The target is a type II toxin-antitoxin system HicA family toxin.

Target sequence: MKAKHRKTLQAVFTKPTLPGIIFSDMESLVIAVGGLIRESEGSRVVFELNGKRLYPHRPHPGKEAKRYQVEELRELLTSQGITP

Starting antibody Fv, numbered sequentially along each chain: VH: EVQLVESGGGLVQPGGSLRLSCAASGFSFSSYTMNWVRQAPGKGLEWVGEINYFNGVTTTHYAESVKGRFTISRDDSKNSLYLQMNSLKTEDTAVYYCARNQQKNDGDDDDDDDRGPWGQGTTVTVSS VL: DIVMTQTPLSLSVTPGQPASISCKSSQSLETSSGSNLLNWVLQKPGQSPQRLIYEASNRFSGVPDRFSGSGSGTDFTLKISRVEAEDVGVYYCMQSPPYWTFGQGTKLEIK

Backbone model:
């Protein structure tokens, strides 16, 4: 896992949940840990890891993930044994 | 204008093979998940499968009824989607549609009027 | 696997009268943000399918206001407030994402 992805992983696990995490960095992290990203309807995307799925909306016009999306990704990663 | 045009349908015997094509125009083809959907005579719509490309990763998924017999591929340089059908059965007789997922710009009302375009379909008949 | 069940399978309506179609899913389609992953599709006689509604209640551009979608979780409804002749066809609910899962279809006819 590259240093950028590790920094994103650390940021996702920071409590209280950080504002300002870039959504596309979360997409890259999902791929880096062996997950998949699927394009879906409109801005809806599917984050998939070991058969578990999240269905976030990409932000528009901004780039930042909402805090609840960061928390959902943290929960997904934790459930699959992935931590900083 | 967004267009999808299927071709390659025809009459084939059980156990045979056929390759369908879908020519796309009017949108950034490589940016979308593409689907095949079929409709047997007098029946409802049945999803066949999809092909997705994201960040260097291509994935496909298939309905159980066609898994192992059908293969979806794409050629982004030709804006084309393909369905290779092998070991065809009479129950594969249908009109086959290609379809694109909904437009990606969710905050922009101007792009929603295409209703996630479908082609006009191509007919496959599997019969002795 | 998600199973989508539509009722009724056939509906005959006097012009100008309302119509209502139910779709039930075997699993909740609601996301954590409260969106519902349910679409409505129409296939008019002799035509390719076309989309009407996405995420349970959002009309695509160009879809007349007389069409409305509602529901959440496992129970969804498509309503047509005043049926017109051009509304004839087969209506499908469709779960998506991750993949596409269609209901059986509801044939709407004018009597």
């Amino acid at each position: 896992m590259k240093a950028k992805h590790r920094k994103t992983l650390q940021a996702v696990f920071t409590k209280p949940t950080l504002p300002g995490i870039i959504f596309s960095d979360m997409e890259s992290l999902v791929i880096a840990v062996g997950g998949l990203i699927r394009e879906s309807e409109g801005s809806r995307v599917v984050f998939e890891l070991n058969g578990k799925r999240l269905y976030p909306h990409r932000p528009h016009p901004g780039k930042e993930a909402k805090r609840y999306q960061v928390e959902e990704l943290r929960e997904l990663l934790t459930s699959q044994g992935i931590t900083p | 204008e967004v267009q999808l045009v299927e071709s390659g349908g025809g009459l084939v015997q059980p156990g045979g093979s056929l390759r369908l094509s879908c020519a796309a125009s009017g949108f950034s083809f490589s940016s979308y998940t593409m689907n095949w959907v079929r409709q047997a005579p007098g029946k409802g719509l049945e999803w066949v499968g999809e092909i997705n490309y994201f960040n260097g990763v291509t994935t496909t998924h298939y309905a159980e009824s066609v898994k192992g017999r059908f293969t979806i591929s794409r050629d982004d340089s030709k804006n084309s989607l393909y369905l290779q059908m092998n070991s065809l059965k009479t129950e594969d007789t249908a009109v086959y549609y290609c379809a694109r997922n909904q437009q990606k710009n969710d905050g922009d009302d101007d792009d929603d009027d295409d209703r996630g375009p479908w082609g006009q379909g191509t007919t496959v008949t599997v019969s002795s | 696997d998600i199973v989508m069940t539509q009722t009724p399978l056939s509906l005959s309506v006097t012009p100008g009268q309302p119509a209502s179609i139910s779709c039930k899913s075997s699993q909740s389609l609601e996301t954590s943000s409260g969106s519902n992953l349910l679409n409505w599709v129409l296939q008019k006689p002799g035509q390719s399918p076309q989309r009407l509604i996405y995420e349970a209640s959002n009309r695509f551009s160009g879809v007349p206001d007389r069409f409305s979608g509602s529901g959440s979780g496992t129970d969804f409804t498509l309503k047509i407030s005043r049926v017109e002749a051009e509304d004839v066809g087969v209506y499908y609910c469709m779960q998506s994402p991750p993949y596409w899962t269609f209901g059986q279809g509801t044939k709407l006819e004018i009597k």

The structures and binding effects described here, however plausible, are predictions rather than measurements.

Does binding survive VH S31R, VH K104R and VL T31S intact?

Result: No, it is predicted to weaken greatly. In the starting design, our first reference, VH Lys104 in CDR-H3 forms a salt bridge with target Glu39, VH Ser31 grazes that glutamate, and VL Thr31 rests against target Tyr55. The mutant cannot be placed reliably on the target, and no single swap can be blamed.

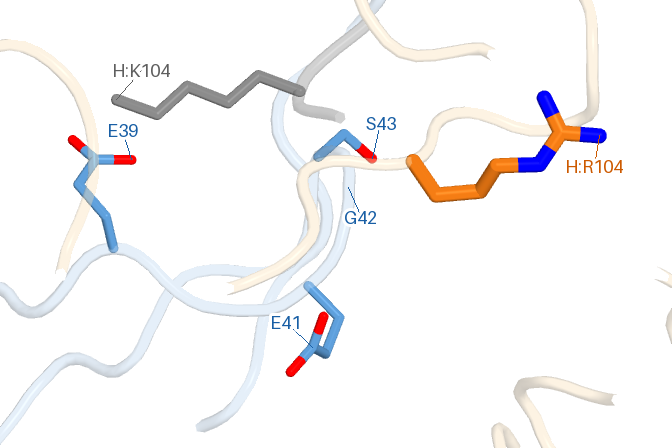
VH K104R overlaid on the reference pose near target Glu39 and Gly42, with the old side chain gray, the new one orange and target residues blue. The close-ups each come from a single predicted structure, whose polar contacts are dashed; only those that persist from model to model count as bonds in the text.

Would a mutant with VH F54M, VH Q102T and VL S32Y be a stronger or a weaker candidate?

Result: Much weaker, the prediction suggests. In the reference, VH Phe54 lies against target Glu27, Ile31 and Ile37, VH Gln102 holds target Glu41 and Gly42, and VL Ser32 hydrogen-bonds to target Glu72. Three loops change at once and no dependable complex emerges, so their effects cannot be separated.

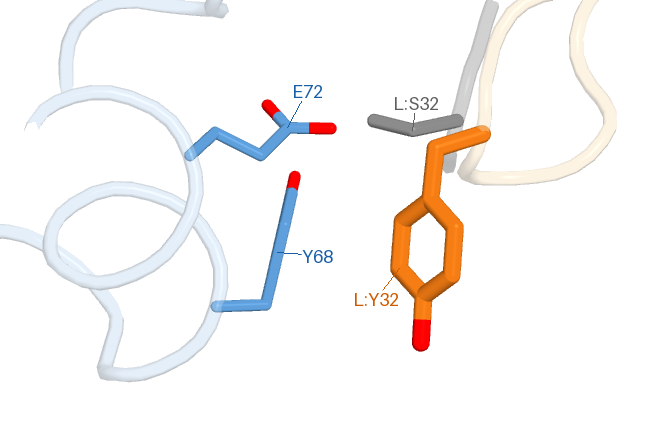
VL S32Y overlaid on the reference pose beside target Tyr68 and Glu72.

Is there any binding benefit from VL S96I?

Result: None; it is a predicted liability. VL Ser96 in CDR-L3 hydrogen-bonds to target Glu41. The mutant's placement is uncertain, but isoleucine has no hydroxyl to offer, and its nonpolar bulk probably makes a poor neighbor for a carboxylate.

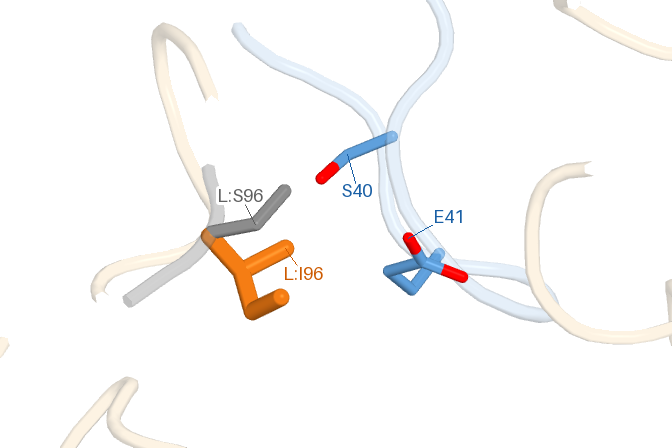
VL S96I with target Ser40 and Glu41.

Is binding diminished in the VL E55M mutant?

Result: Yes, predicted binding is sharply diminished. VL Glu55 in CDR-L2 makes a salt bridge with target Arg44 and a hydrogen bond with target His57. Uncharged methionine cannot replace that bridge, which may be why the mutant finds no convincing position.

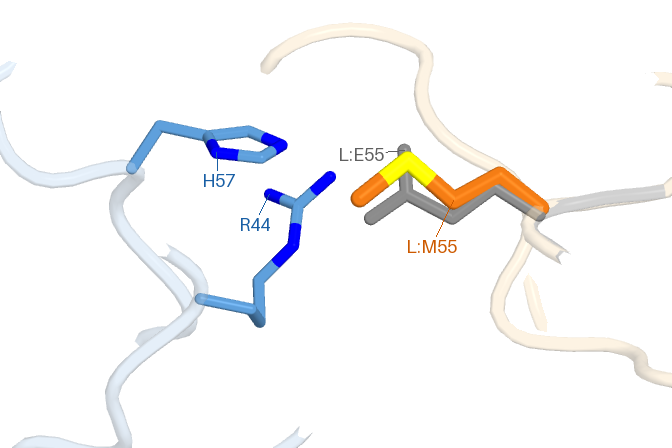
VL E55M overlaid on the reference pose beside target Arg44 and His57.

Is the effect of VH Q102L on affinity positive, negative or null?

Result: Negative, as computed. VH Gln102 in CDR-H3 sits against target Glu41 and Gly42 and hydrogen-bonds to both through its backbone. Leucine could in principle keep those bonds, so the trouble may be a greasy side chain in polar surroundings, though its contacts are uncertain.

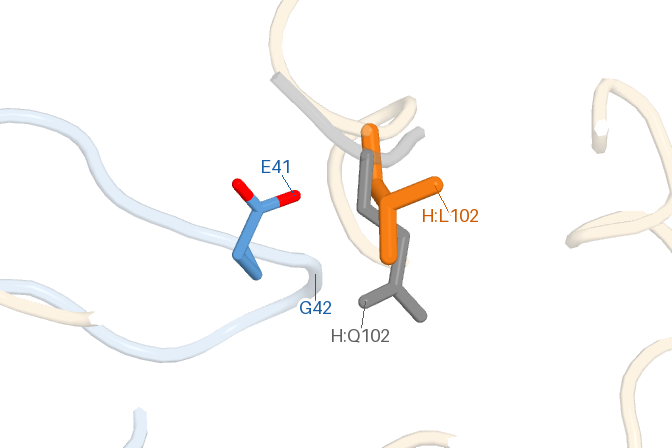
VH Q102L with target Glu41 and Gly42.

Which word fits the binding of the VL S33D mutant: stronger or weaker?

Result: Stronger, by a large predicted margin. VL Ser33 in CDR-L1 leans on target Tyr68. Aspartate keeps that contact and adds a salt bridge to target Arg44, already paired with VL Glu55. Arginine's broad charged tip can engage two carboxylates, which probably explains the gain. Nearby, VL Pro98 picks up a contact with target Tyr55 as VL Thr31 loses one. This mutant becomes the reference.

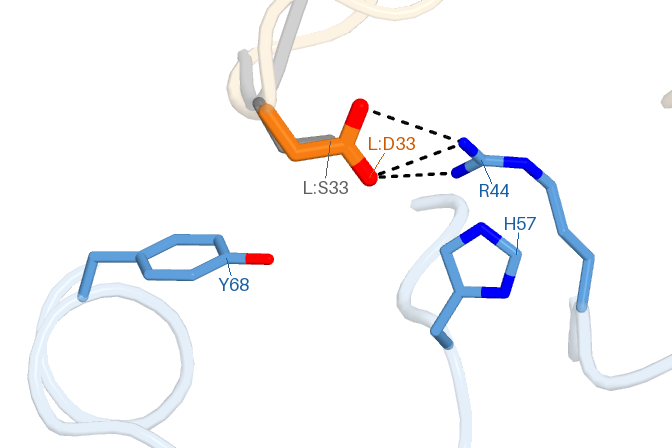
VL S33D with target Arg44, His57 and Tyr68.

Does binding survive VH F54L intact?

Result: No, modelled binding weakens severely. The ring of VH Phe54 in CDR-H2 covers target Ile31 and Ile37 and reaches target Glu27. Leucine is hydrophobic too, but smaller and branched, and the mutant has no trustworthy fit. Shape may therefore matter here as well as hydrophobicity.

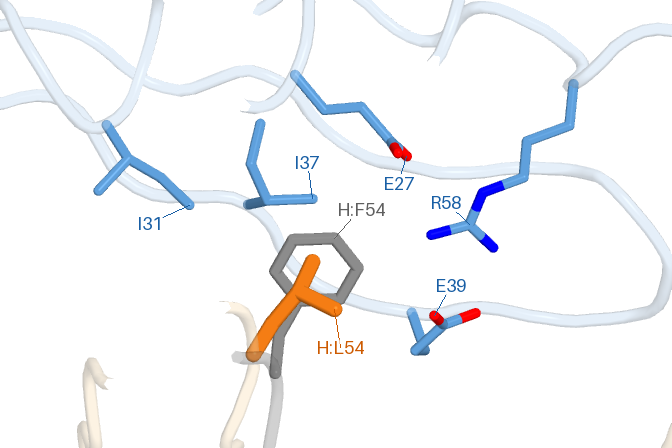
VH F54L with target Glu27, Ile31 and Ile37.

Would VH N101T, VL D33S and VL P98I together make a stronger or a weaker candidate?

Result: A far weaker one, by prediction. Back as serine, VL residue 33 loses its salt bridge and only brushes target Arg44. VH Thr101 stays against target Ser40 and Glu41 but lacks the asparagine's hydrogen bond to the Ser40 backbone. VL Ile98 keeps target Arg53 while giving up the proline's contacts with target Arg38 and Tyr55. Undoing VL S33D probably hurts, given that swap's effect alone, but the others may contribute.

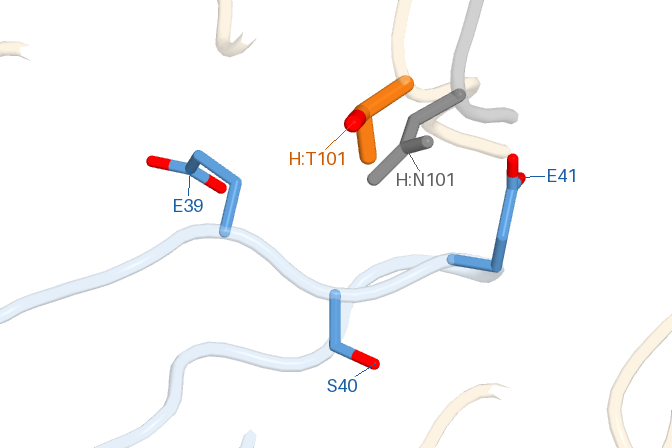
VH N101T with target Glu39, Ser40 and Glu41.

Is there any binding benefit from VH F54V?

Result: None; here it is a serious predicted liability. Valine touches target Leu36 and Arg38 in place of the phenylalanine's partners, target Glu27, Ile31 and Ile37. VH Asn55 now reaches target Ile31, but VH Thr33 loses its hydrogen bond to the backbone of target Glu39. The new contacts apparently do not repay the losses.

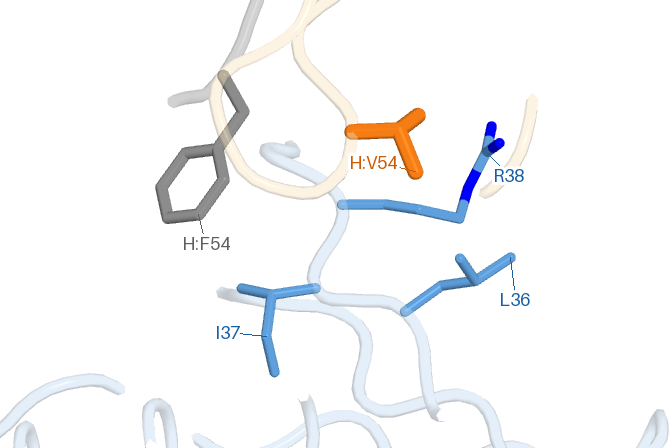
VH F54V with target Leu36, Ile37 and Arg38, the old binder overlaid on the new pose.

Is binding diminished in the VH F54N mutant?

Result: Yes, computed binding falls steeply. Asparagine retains target Ile37 but loses target Glu27 and Ile31, although VH Asn55 again picks up the latter. A small polar amide seems a poor substitute for the ring on this largely nonpolar patch.

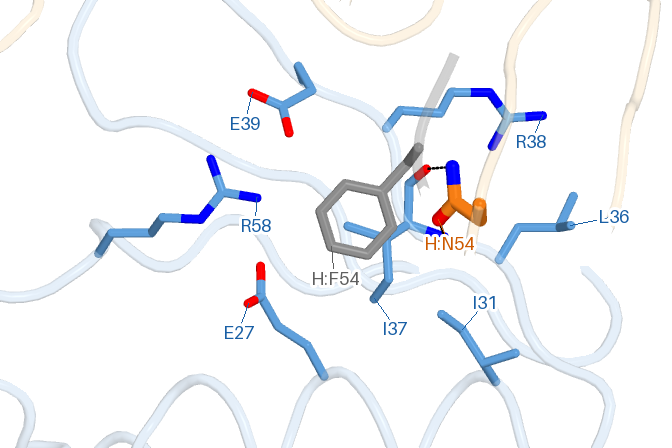
VH F54N with target Glu27, Ile31, Ile37 and their neighbors.

Is the effect of VL T31I on affinity positive, negative or null?

Result: Negative, in the prediction. In the reference, VL Thr31 in CDR-L1 hardly reaches target Arg44, whereas isoleucine presses against both Arg44 and target Tyr55. Elsewhere, VH His61 loses contact with target Arg38, and a hydrogen bond to the target Glu39 backbone passes from VH Thr33 to VH Asn101. These mixed changes do not clearly explain the decline.

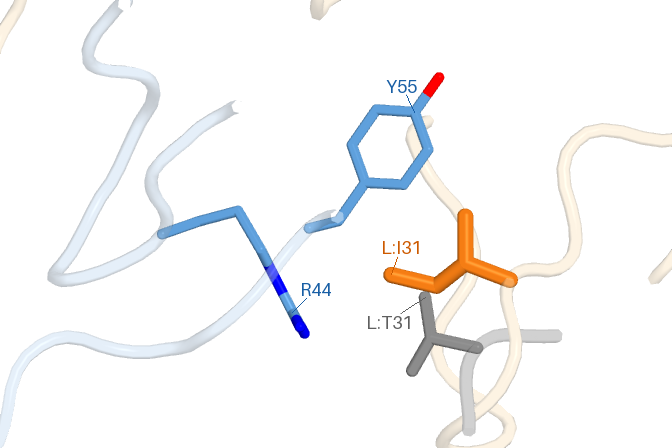
VL T31I with target Arg44 and Tyr55.

Which word fits binding after VL E55H, S96N and P97N: stronger or weaker?

Result: Weaker, with a large predicted loss. The swaps remove the VL Glu55 carboxylate that pairs with target Arg44, the VL Ser96 hydroxyl beside target Glu41, and the VL Pro97 ring nestled against target Ser40, Arg44 and Tyr55. No reliable structure shows what replaces them. Losing the acid is a plausible contributor, as with VL E55M, but is not isolated here.

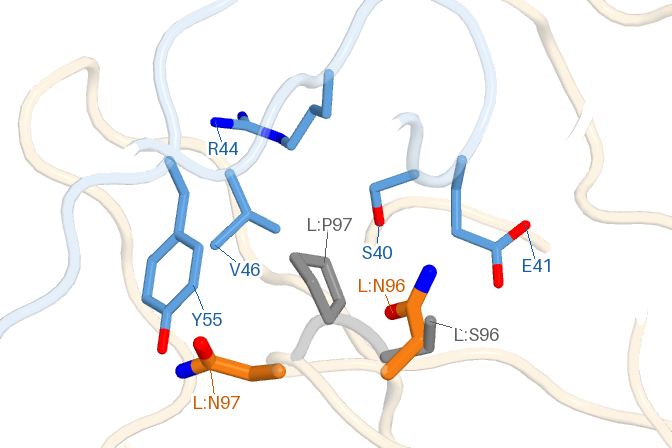
VL P97N and S96N overlaid on the reference pose near target Ser40, Glu41, Arg44 and Tyr55.

Does binding survive VH Y53K, F54V and Q102R intact?

Result: Yes, and it is predicted to improve. VH Arg102 forms a salt bridge with target Glu41 that glutamine could not, while letting go of target Gly42. VH Lys53 bonds backbone to backbone with target Glu39, which the tyrosine only skimmed. VH Val54 again trades the phenylalanine's patch for target Leu36 and Arg38.

The binder also shifts: VH Asn55 gains target Ile31 and Gly35, and VH Glu50 loses its salt bridge to target Arg38. Since VH F54V alone does badly, its effect seems to depend on its companions, though neither can be credited individually. All three swaps join VL S33D in the new reference.

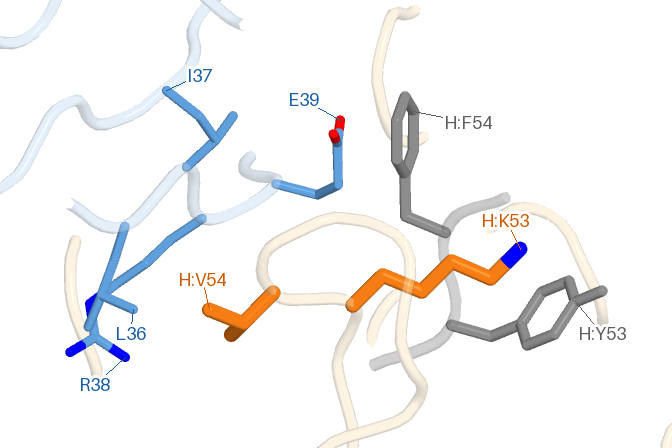
VH F54V and Y53K with target Leu36 through Glu39, the old binder overlaid on the new pose.

Would the VH D106N mutant be a stronger or a weaker candidate?

Result: Stronger, the prediction suggests. Aspartate and asparagine at this CDR-H3 position make the same backbone hydrogen bond with target Gly42, so direct contacts do not explain the gain. Removing a negative charge from an acidic loop may ease repulsion from target Glu39. This mutant becomes the reference.

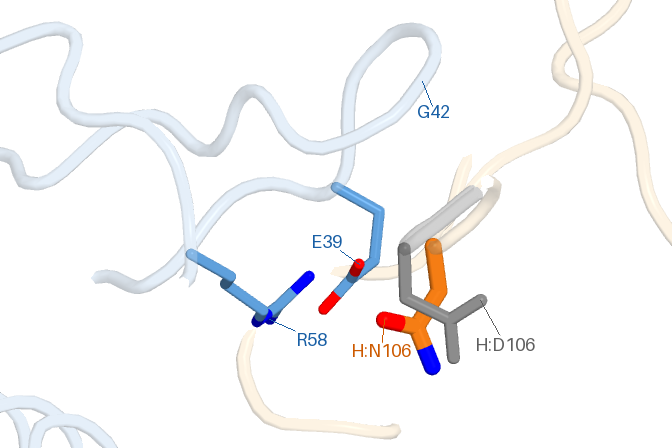
VH D106N with target Glu39, Gly42 and Arg58.

Is there any binding benefit from VL D33N?

Result: None; it is a major predicted liability. In the reference, VL Asp33 pairs with target Arg44 and hydrogen-bonds to target His57. Asparagine has nearly the same shape but no charge, and the mutant cannot be positioned with confidence. As serine also does much worse than aspartate, charge is probably what counts.

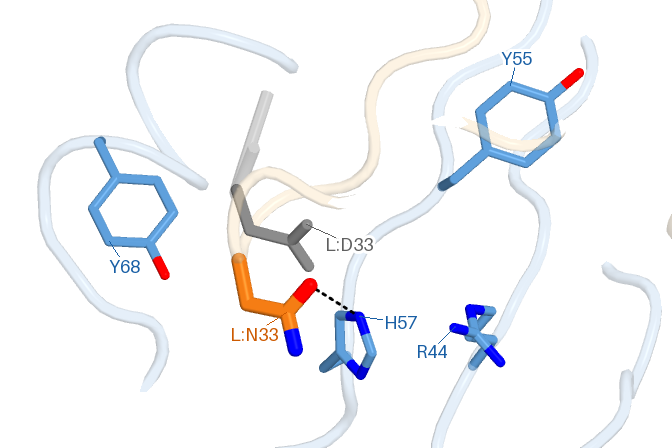
VL D33N with target Arg44, Tyr55, His57 and Tyr68.

Is binding diminished in the VH R102H mutant?

Result: Yes, modelled binding is greatly diminished. Histidine keeps the backbone hydrogen bond to target Glu41 and adds one to target Gly42, but the arginine's salt bridge disappears, as does the bond from VH Asn106 to Gly42. VL Arg51 and Trp100 engage Glu41 instead, apparently without compensating. A long, positively charged side chain seems to suit VH position 102 better than a mostly neutral ring.

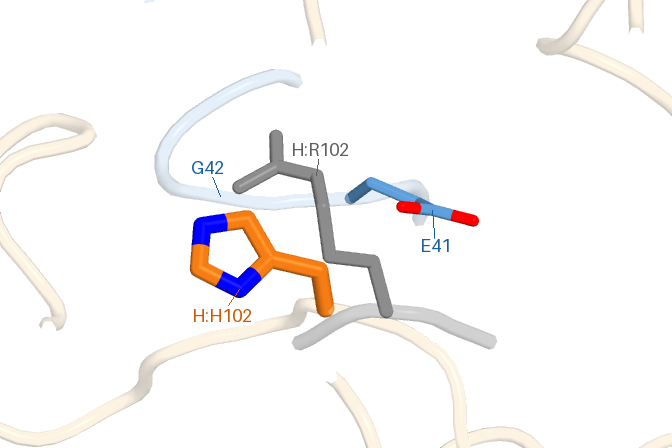
VH R102H with target Glu41 and Gly42.

Is the effect of VL Y99R on affinity positive, negative or null?

Result: Strongly negative, as computed. VL Tyr99 in CDR-L3 hydrogen-bonds to target Arg38, which the new arginine scarcely contacts, perhaps because like charges repel. The binder shifts, and VH Lys53 loses its backbone bond to target Glu39 while VH Val54 leaves target Leu36 and Arg38.

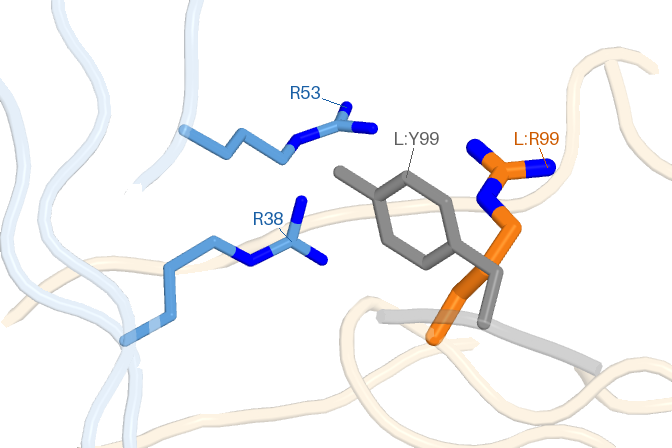
VL Y99R with target Arg38 and Arg53.

The best design overall carries VH Y53K, F54V, Q102R and D106N with VL S33D. Its interface is modelled with confidence, and it is predicted to bind far better than the starting design.

Its sequence: VH: EVQLVESGGGLVQPGGSLRLSCAASGFSFSSYTMNWVRQAPGKGLEWVGEINKVNGVTTTHYAESVKGRFTISRDDSKNSLYLQMNSLKTEDTAVYYCARNRQKNNGDDDDDDDRGPWGQGTTVTVSS VL: DIVMTQTPLSLSVTPGQPASISCKSSQSLETSDGSNLLNWVLQKPGQSPQRLIYEASNRFSGVPDRFSGSGSGTDFTLKISRVEAEDVGVYYCMQSPPYWTFGQGTKLEIK

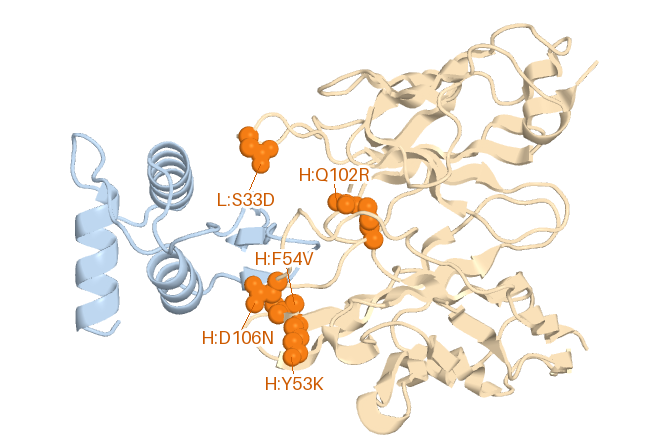
The whole final complex, with the target pale blue, the binder pale orange and side chains that differ from the start as orange spheres.

The predictions favor a binder that answers the charges on the target loop from Glu39 to Arg44. Target Arg44 is best met by two acids, VL Asp33 and Glu55, and target Glu41 by arginine at VH 102. Neutral asparagine is preferred to aspartate at VH 106, where CDR-H3 holds target Gly42 through backbone bonds. Tyrosine at VL 99 suits target Arg38, and small hydroxyl side chains fare better than isoleucine at VL 31 and 96.

At VH 54 the preference depends on context: phenylalanine beats every lone replacement tried, while valine succeeds in the company of VH Lys53 and Arg102. The predictions argue against neutralizing either acid beside target Arg44, putting nonpolar side chains next to target Glu41, or facing target Arg38 with another arginine.